The target was the ATP-dependent Lon protease from Paracoccus, possibly a single domain of it.

Target sequence: MTPEQYRQFQRGLDAIREAERGPTGDALASTPTLDLWRVLIDRRPYPMLVLWGEVSGHPKLGTDMITTSRLIALNRNAGWARSVSRWYKLGRPFAAFEADLASRMGQANAKPGSLVFHLPGFAAIDDAVALEQILADHIALMRRIGANHGID

Starting nanobody (numbered sequentially, like the target): EVQLVESGGGLVQAGGFLRLSCELRGSAVSLYGVAWFRQAPGKEREFVAGMITTILQAEFVKGRFTISRDNAKSTVYLQMSSLKPEDTAIYFCARGPRRSVNFLLEAMAYWGRGTQVTVSS

Modelled complex:
């Protein structure tokens, strides 16, 4: 493991530990908001989960459409997510925006799948059970690698 | 001043094809979401397709219409194929918020005048 790989791995473990504790109120106060958000799988080079959406209040980006670093945790009820890099407050989910946009297309039913979404290299994942399993599998892998290298 | 100029509409037989163009003057196409809407007589204006990097497209035109852009020409295209009489409408291009996929009608800041597409049986 190179020094840079080690630092990236350690950041991942730190993010996992922070996500398990949840954000403090102070952490969320300075946190960007991600609106119109959706979970995507980045299929290249290896499958990983990211959030996609419109960020606002980002210290470097301001307002823009982004994909996050690897998604560590998502808490819809409490309205936050954690990527490796930072916390995000959650705005409107993409499904709600999709339903609103679809209702203006003369469709009888405003439902998921009324729009075709395309972003090269990514696919949407809306299945909450699959999402939870993928997140849990990644956390387990990170902890196993850490144990093998004497990192915890 | 920002202006959007549509072209490429006309009369075509069912099963035919057309390519609509939307030239953005006074605005770089790469910085903004640009969308196509259509309005048939007596109907509300409805979203067809929009893009920035991400493409969103109405399911009812899936496999038939393709949105694309040429940044050097500041132009967004709607390539239409397998046209049906139900596609007859005035087609409008519109520019939305900077770096956003918010293609709701009320989020569009600038509109073209529209170009008529008529599909005969």
């Amino acid at each position: 493991m190179t020094p840079e790989q080690y630092r990236q791995f350690q950041r991942g473990l730190d993010a996992i530990r922070e996500a398990e504790r949840g954000p403090t109120g102070d952490a969320l106060a300075s946190t960007p908001t991600l609106d119109l958000w959706r979970v995507l799988i980045d299929r290249r080079p290896y499958p990983m989960l990211v959030l996609w959406g419109e960020v606002s209040g980002h210290p470097k980006l301001g307002t823009d459409m982004i994909t996050t670093s690897r998604l560590i945790a998502l808490n819809r009820n409490a309205g936050w997510a954690r990527s490796v890099s930072r916390w995000y407050k959650l705005g409107r989910p993409f499904a709600a925006f999709e339903a609103d946009l679809a209702s203006r297309m003369g469709q009888a039913n405003a439902k998921p799948g009324s729009l075709v979404f395309h972003l090269p290299g990514f696919a949407a994942i809306d299945d909450a059970v699959a999402l939870e399993q993928i997140l849990a599998d990644h956390i387990a892998l990170m902890r196993r690698i850490g144990a093998n290298h004497g990192i915890d | 001043e920002v202006q959007l100029v549509e072209s490429g509409g006309g009369l075509v037989q069912a099963g035919g094809f057309l390519r609509l163009s939307c030239e953005l003057r006074g605005s770089a196409v790469s910085l903004y979401g640009v969308a196509w809407f259509r309005q048939a007589p007596g109907k509300e204006r409805e979203f067809v397709a929009g893009m920035i990097t991400t493409i969103l497209q109405a399911e009812f035109v899936k496999g038939r219409f393709t949105i694309s852009r040429d940044n050097a020409k500041s132009t967004v295209y709607l390539q239409m194929s397998s046209l049906k009489p139900e596609d007859t409408a005035i087609y409008f291009c519109a520019r939305g918020p900077r770096r956003s996929v918010n293609f709701l009608l009320e989020a569009m800041a600038y509109w073209g005048r529209g170009t008529q597409v008529t599909v005969s049986s």

All structures and binding effects described here were computed, not measured.

## Trial 1

Mutating the binder's leucine 56 to isoleucine and glutamine 57 to tyrosine sharply decreased predicted affinity. In the starting CDR2, Leu56 lay against target Phe94 and Phe117, and Gln57 hydrogen-bonded to target Val116, backbone to backbone. The variant could not be placed reliably, so its contacts were unknown. The starting nanobody remained the working design.

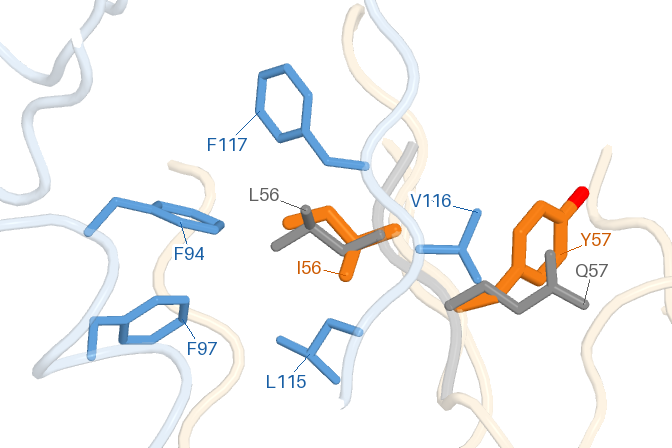
Leucine 56 to isoleucine and glutamine 57 to tyrosine (old side chains gray, new orange), with target Phe94, Val116 and Phe117 in blue. Only one of the repeated predictions is pictured each time, with dashes for its possible hydrogen bonds; a bond that most other predictions lack is treated as absent in the text.

## Trial 2

With leucine 56 changed to phenylalanine and leucine 104 to glycine, the binder was predicted to bind far more weakly. Leu104, in CDR3, had rested on the target helix bearing Phe97, Asp100, Leu101 and Arg104. No dependable complex emerged, but glycine would leave that surface uncovered, and a ring at 56 might crowd the target's phenylalanines. Neither mutation was kept.

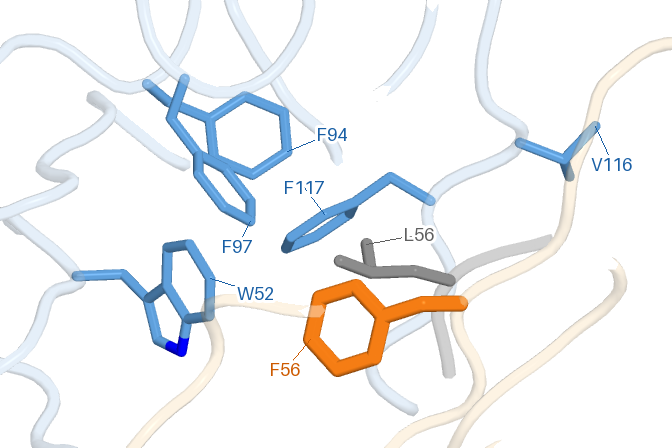
Leucine 56 to phenylalanine, overlaid on the earlier pose, with target Phe94, Phe97 and Phe117.

## Trial 3

Alanine 58 to leucine, together with asparagine 102 to tyrosine, was predicted to impair binding severely. Ala58 had sat against target Met105, while Asn102 only grazed target Leu36 and Phe97. Either larger side chain may have lacked room, although the modelled complex was too uncertain to tell. The working design was unchanged.

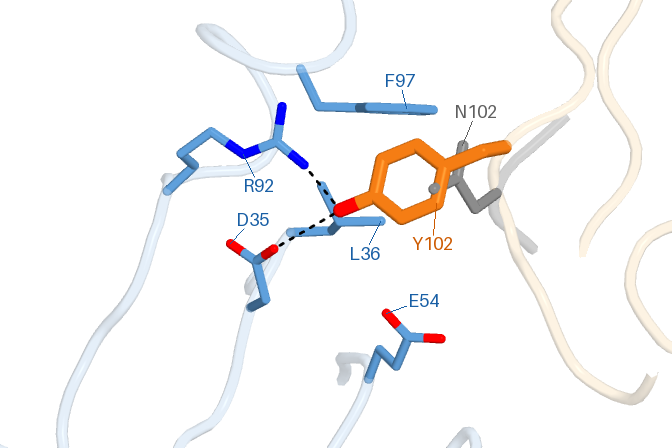
Asparagine 102 to tyrosine, with target Leu36, Arg92 and Phe97.

## Trial 4

For leucine 56 to alanine with phenylalanine 103 to histidine, the predicted effect was strongly negative. Phe103 had made only marginal contact with target Phe97 and Leu101. Alanine probably could not fill the hydrophobic space Leu56 occupied beside target Phe94 and Phe117, though no trustworthy pose was available to confirm this. Both mutations were dropped.

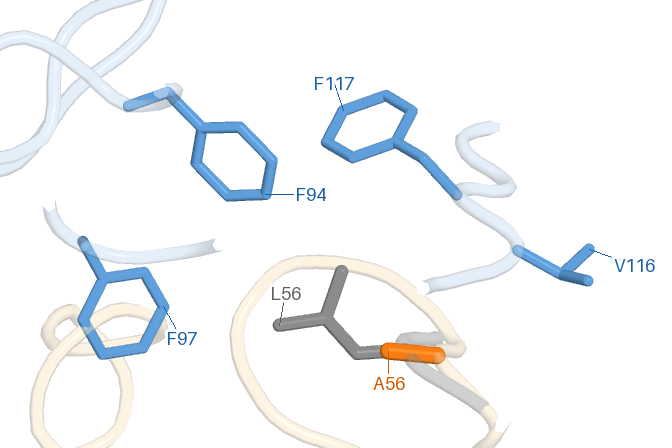
Leucine 56 to alanine, superimposed on the earlier pose, with target Phe94 and Phe117.

## Trial 5

This trial combined threonine 53 to serine, arginine 99 to phenylalanine and leucine 105 to methionine. Predicted affinity decreased greatly, and the variant's placement was unresolved. Thr53 had only brushed target Leu119, and Leu105 had no persistent partner. Arg99, however, had formed a salt bridge with target Asp64, making its lost charge a plausible cause. None was retained.

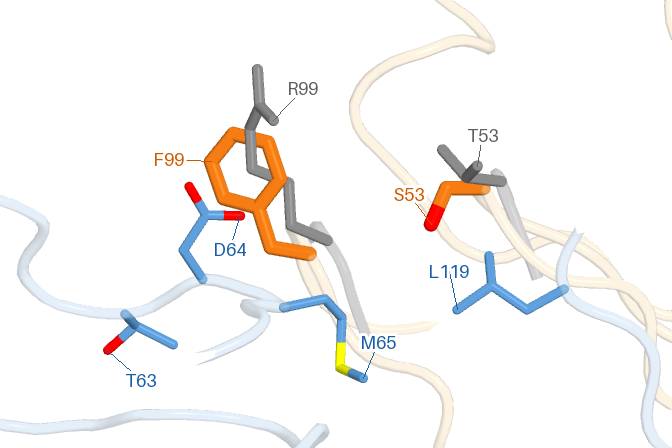
Arginine 99 to phenylalanine and threonine 53 to serine, with target Asp64 and Leu119.

## Trial 6

Changing threonine 54 to asparagine, leucine 56 to isoleucine and glutamate 59 to glutamine had a large negative predicted effect. Thr54 had contacted target Trp52 and Phe117, and the Glu59 backbone had bonded to that of target Ser114. Polar asparagine may suit those aromatic rings poorly, but without a credible pose the cause stayed open. The working design stood.

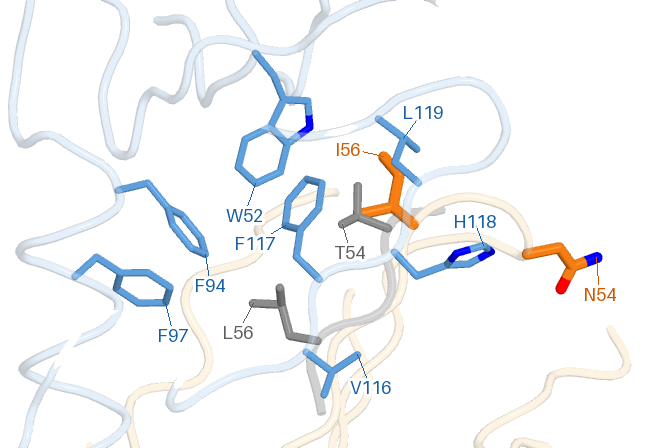
Leucine 56 to isoleucine and threonine 54 to asparagine, laid over the earlier pose, with target Trp52, Phe94 and Phe117.

## Trial 7

A variant carrying arginine 98 to glycine and serine 100 to tyrosine was predicted to bind much more weakly and was discarded. Arg98 had lightly touched target Thr63, and Ser100 target Glu54 and Met65. These faint contacts did not explain the result, and the new binding mode was uncertain.

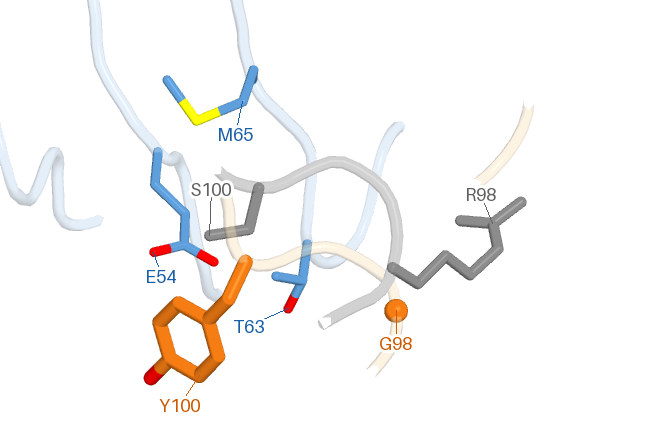
Serine 100 to tyrosine and arginine 98 to glycine, set on the earlier pose, with target Glu54, Thr63 and Met65.

## Trial 8

Isoleucine 55 to valine and leucine 105 to proline together increased predicted affinity. Val55 kept the backbone hydrogen bond to target His118 but lost isoleucine's packing against it, and neither residue at 105 made lasting contact. The contacts therefore did not account for the gain, although proline may have stiffened CDR3. This variant became the working design.

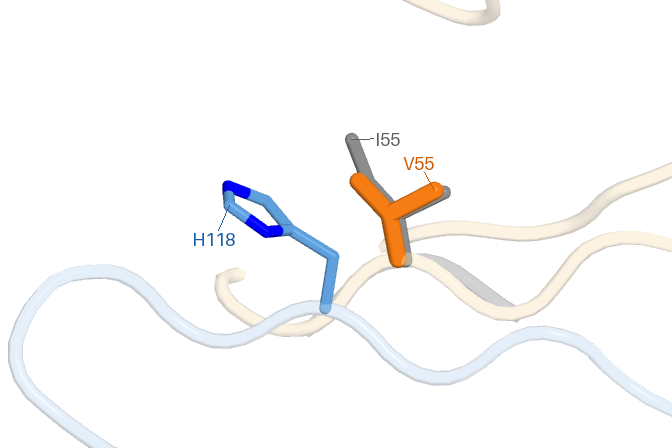
Isoleucine 55 to valine, with target His118.

## Trial 9

When glutamate 59 was mutated to isoleucine and leucine 104 to tyrosine, predicted affinity decreased steeply. Ile59 lost the backbone bond to target Ser114 and only skimmed target Val116, Phe117 and His118. Tyr104 gained a hydrogen bond to target Asp100 and packing on target Arg104, but gave up leucine's contact with target Leu101. Either loss could have outweighed the gains, and the pair was rejected.

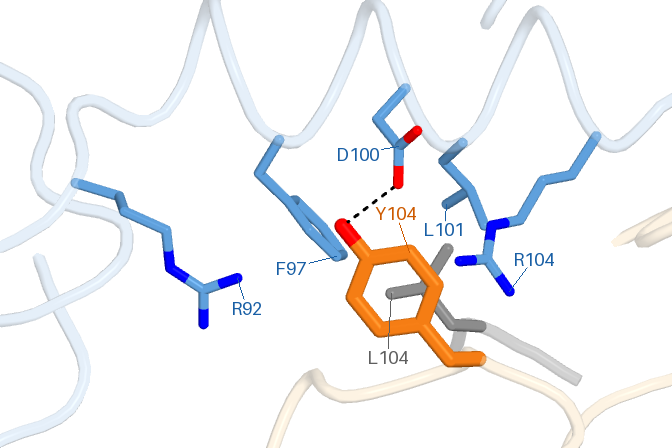
Leucine 104 to tyrosine, with target Phe97, Asp100, Leu101 and Arg104.

## Trial 10

Threonine 54 to valine, paired with glutamine 57 to methionine, was predicted to improve binding. Val54 kept the contacts with target Trp52 and Phe117 and added target Leu119. Replacing a hydroxyl with a methyl group plausibly suited this nonpolar patch. Met57 preserved the backbone bond to target Val116, and the binder's Val101 newly reached target Leu36. Both mutations were carried forward.

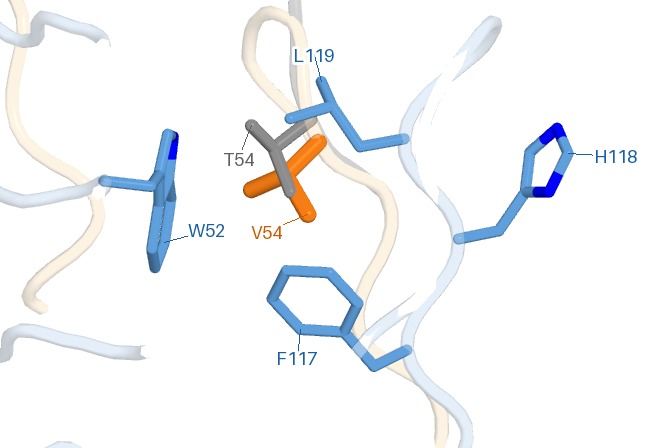
Threonine 54 to valine, with target Trp52, Phe117 and Leu119.

## Trial 11

The predicted effect of phenylalanine 103 to valine with proline 105 to asparagine was strongly negative. In the working design, Phe103 now leaned on target Leu101 and Pro105 on target Arg104. The mutations may have weakened this packing or loosened the loop, but the variant had no well-defined pose. It was set aside.

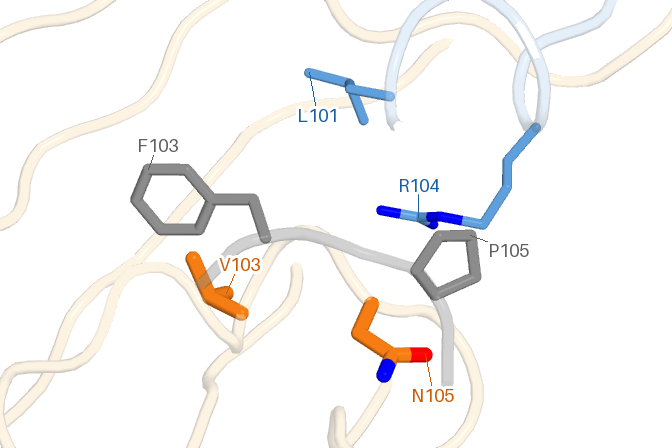
Proline 105 to asparagine and phenylalanine 103 to valine, with target Leu101 and Arg104.

## Trial 12

With threonine 53 changed to aspartate, valine 101 to isoleucine and leucine 104 to phenylalanine, the binder was predicted to bind more tightly. Asp53 settled against target Leu119, which threonine had only grazed. Ile101 lost its contacts with target Glu54 but extended to target Phe94 and Phe97, while retaining target Leu36, Trp52 and Met65. Phe104 covered target Phe97, Asp100 and Leu101, as leucine had, and also Arg104.

Elsewhere, the binder's Ile52 met target Met65, Leu56 reached target Phe97, and Arg98 formed a salt bridge with target Glu54. Fuller hydrophobic packing probably helped, though no single mutation could be credited. All three entered the working design.

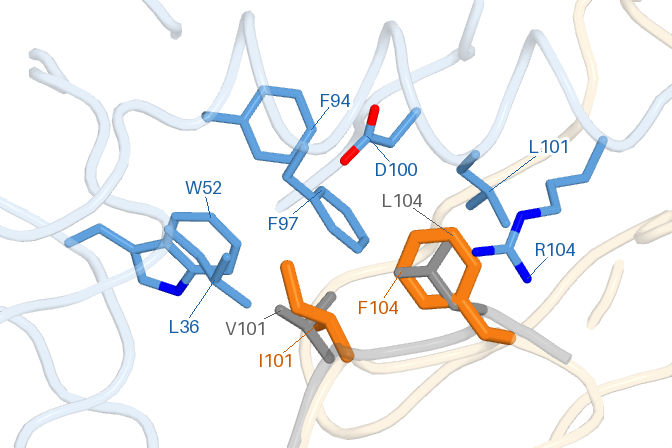
Valine 101 to isoleucine and leucine 104 to phenylalanine, with target Trp52, Phe94, Phe97 and Leu101.

## Trial 13

Mutating valine 54 to isoleucine and phenylalanine 104 to isoleucine was predicted to impair binding greatly. Ile54 kept valine's partners, whereas Ile104 held only target Arg104, suggesting that it covered the helix poorly. The binder's Asp53 also lost target Leu119, and its Ala58 and Phe60 lost target Met105. Ile101 gained a backbone hydrogen bond to target Glu54, apparently too little to compensate. Val54 and Phe104 stayed.

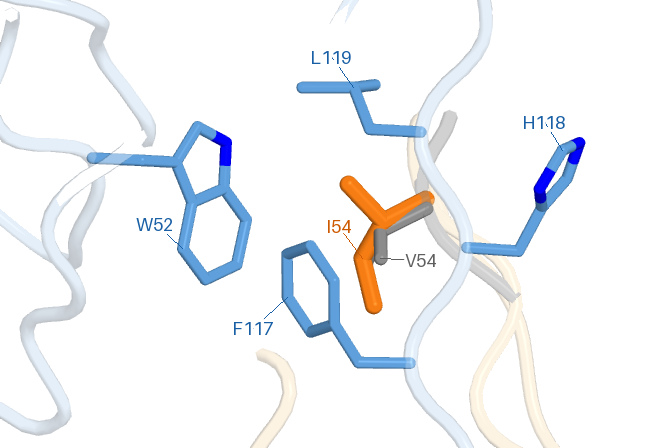
Valine 54 to isoleucine, with target Trp52, Phe117 and Leu119.

## Trial 14

Leucine 31 to lysine, leucine 56 to isoleucine and phenylalanine 103 to tryptophan left predicted affinity essentially unchanged. Position 31, in CDR1, stayed clear of the target, and Trp103 lost a faint contact with target Leu101. Ile56 kept target Phe94 but exchanged Phe97 and Phe117 for Leu115. The binder's Phe37 and Pro105 gained target Met105, perhaps offsetting contacts lost by its Phe47, Ile52 and Ala58. The mutations were not adopted.

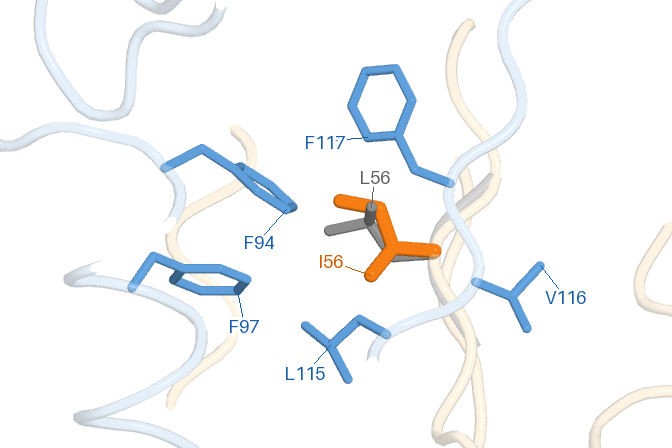
Leucine 56 to isoleucine, with target Phe94, Phe97, Leu115 and Phe117.

## Trial 15

Combining leucine 56 to isoleucine with methionine 108 to alanine decreased predicted affinity. Ile56 again traded target Phe97 and Phe117 for Leu115, and the binder's Phe60 lost target Met105. Neither residue at 108 engaged the target steadily. Because Ile56 had been tolerated in the previous trial, its exchange alone may not explain the decrease. Leu56 and Met108 were retained.

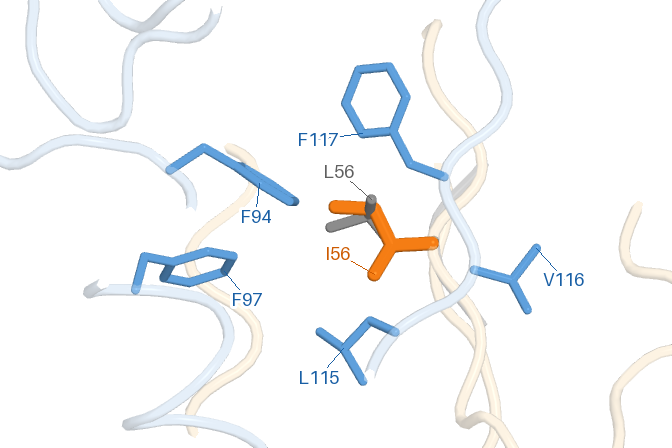
Leucine 56 to isoleucine, with target Phe94, Phe97, Leu115 and Phe117.

## Final design and target preferences

The best design came from trial 12 and carried Asp53, Val54, Val55, Met57, Ile101, Phe104 and Pro105. It was predicted to bind far more tightly than the starting nanobody, with a confidently modelled interface.

Final sequence: EVQLVESGGGLVQAGGFLRLSCELRGSAVSLYGVAWFRQAPGKEREFVAGMIDVVLMAEFVKGRFTISRDNAKSTVYLQMSSLKPEDTAIYFCARGPRRSINFFPEAMAYWGRGTQVTVSS

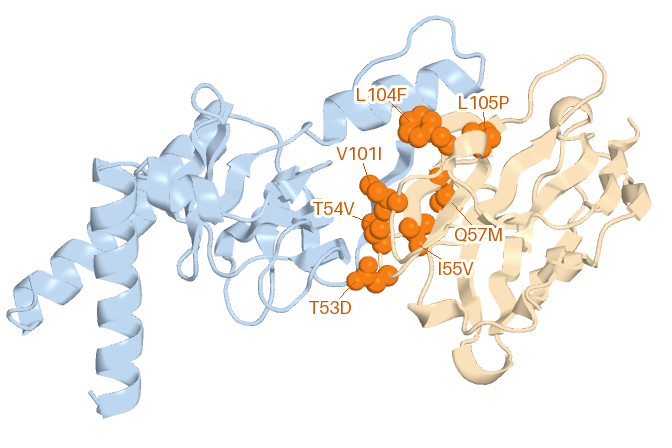
The final complex, with the target pale blue, the binder pale orange and side chains differing from the start as orange spheres.

The predictions favored a CDR2 whose backbone paired with target Val116 and His118 through binder positions 57 and 55. They also favored closely fitting hydrophobic side chains: valine at 54 against target Trp52, Phe117 and Leu119, leucine at 56 and isoleucine at 101 against target Phe94 and Phe97, and phenylalanine at 104 across the target helix. The binder's Phe47 covered target Leu101 and Leu115, and its Ala58 and Phe60 covered target Met105. Complementary charges completed the interface, with binder Arg98, Arg99 and Glu106 meeting target Glu54, Asp64 and Arg104, respectively.

The predictions argued against replacing the binder's Leu56, Arg98 or Arg99, enlarging its Ala58 or Ser100, or placing asparagine at 54, isoleucine at 59, or glycine, isoleucine or tyrosine at 104. Because every mutation was tested alongside others, these preferences remain inferences from combinations.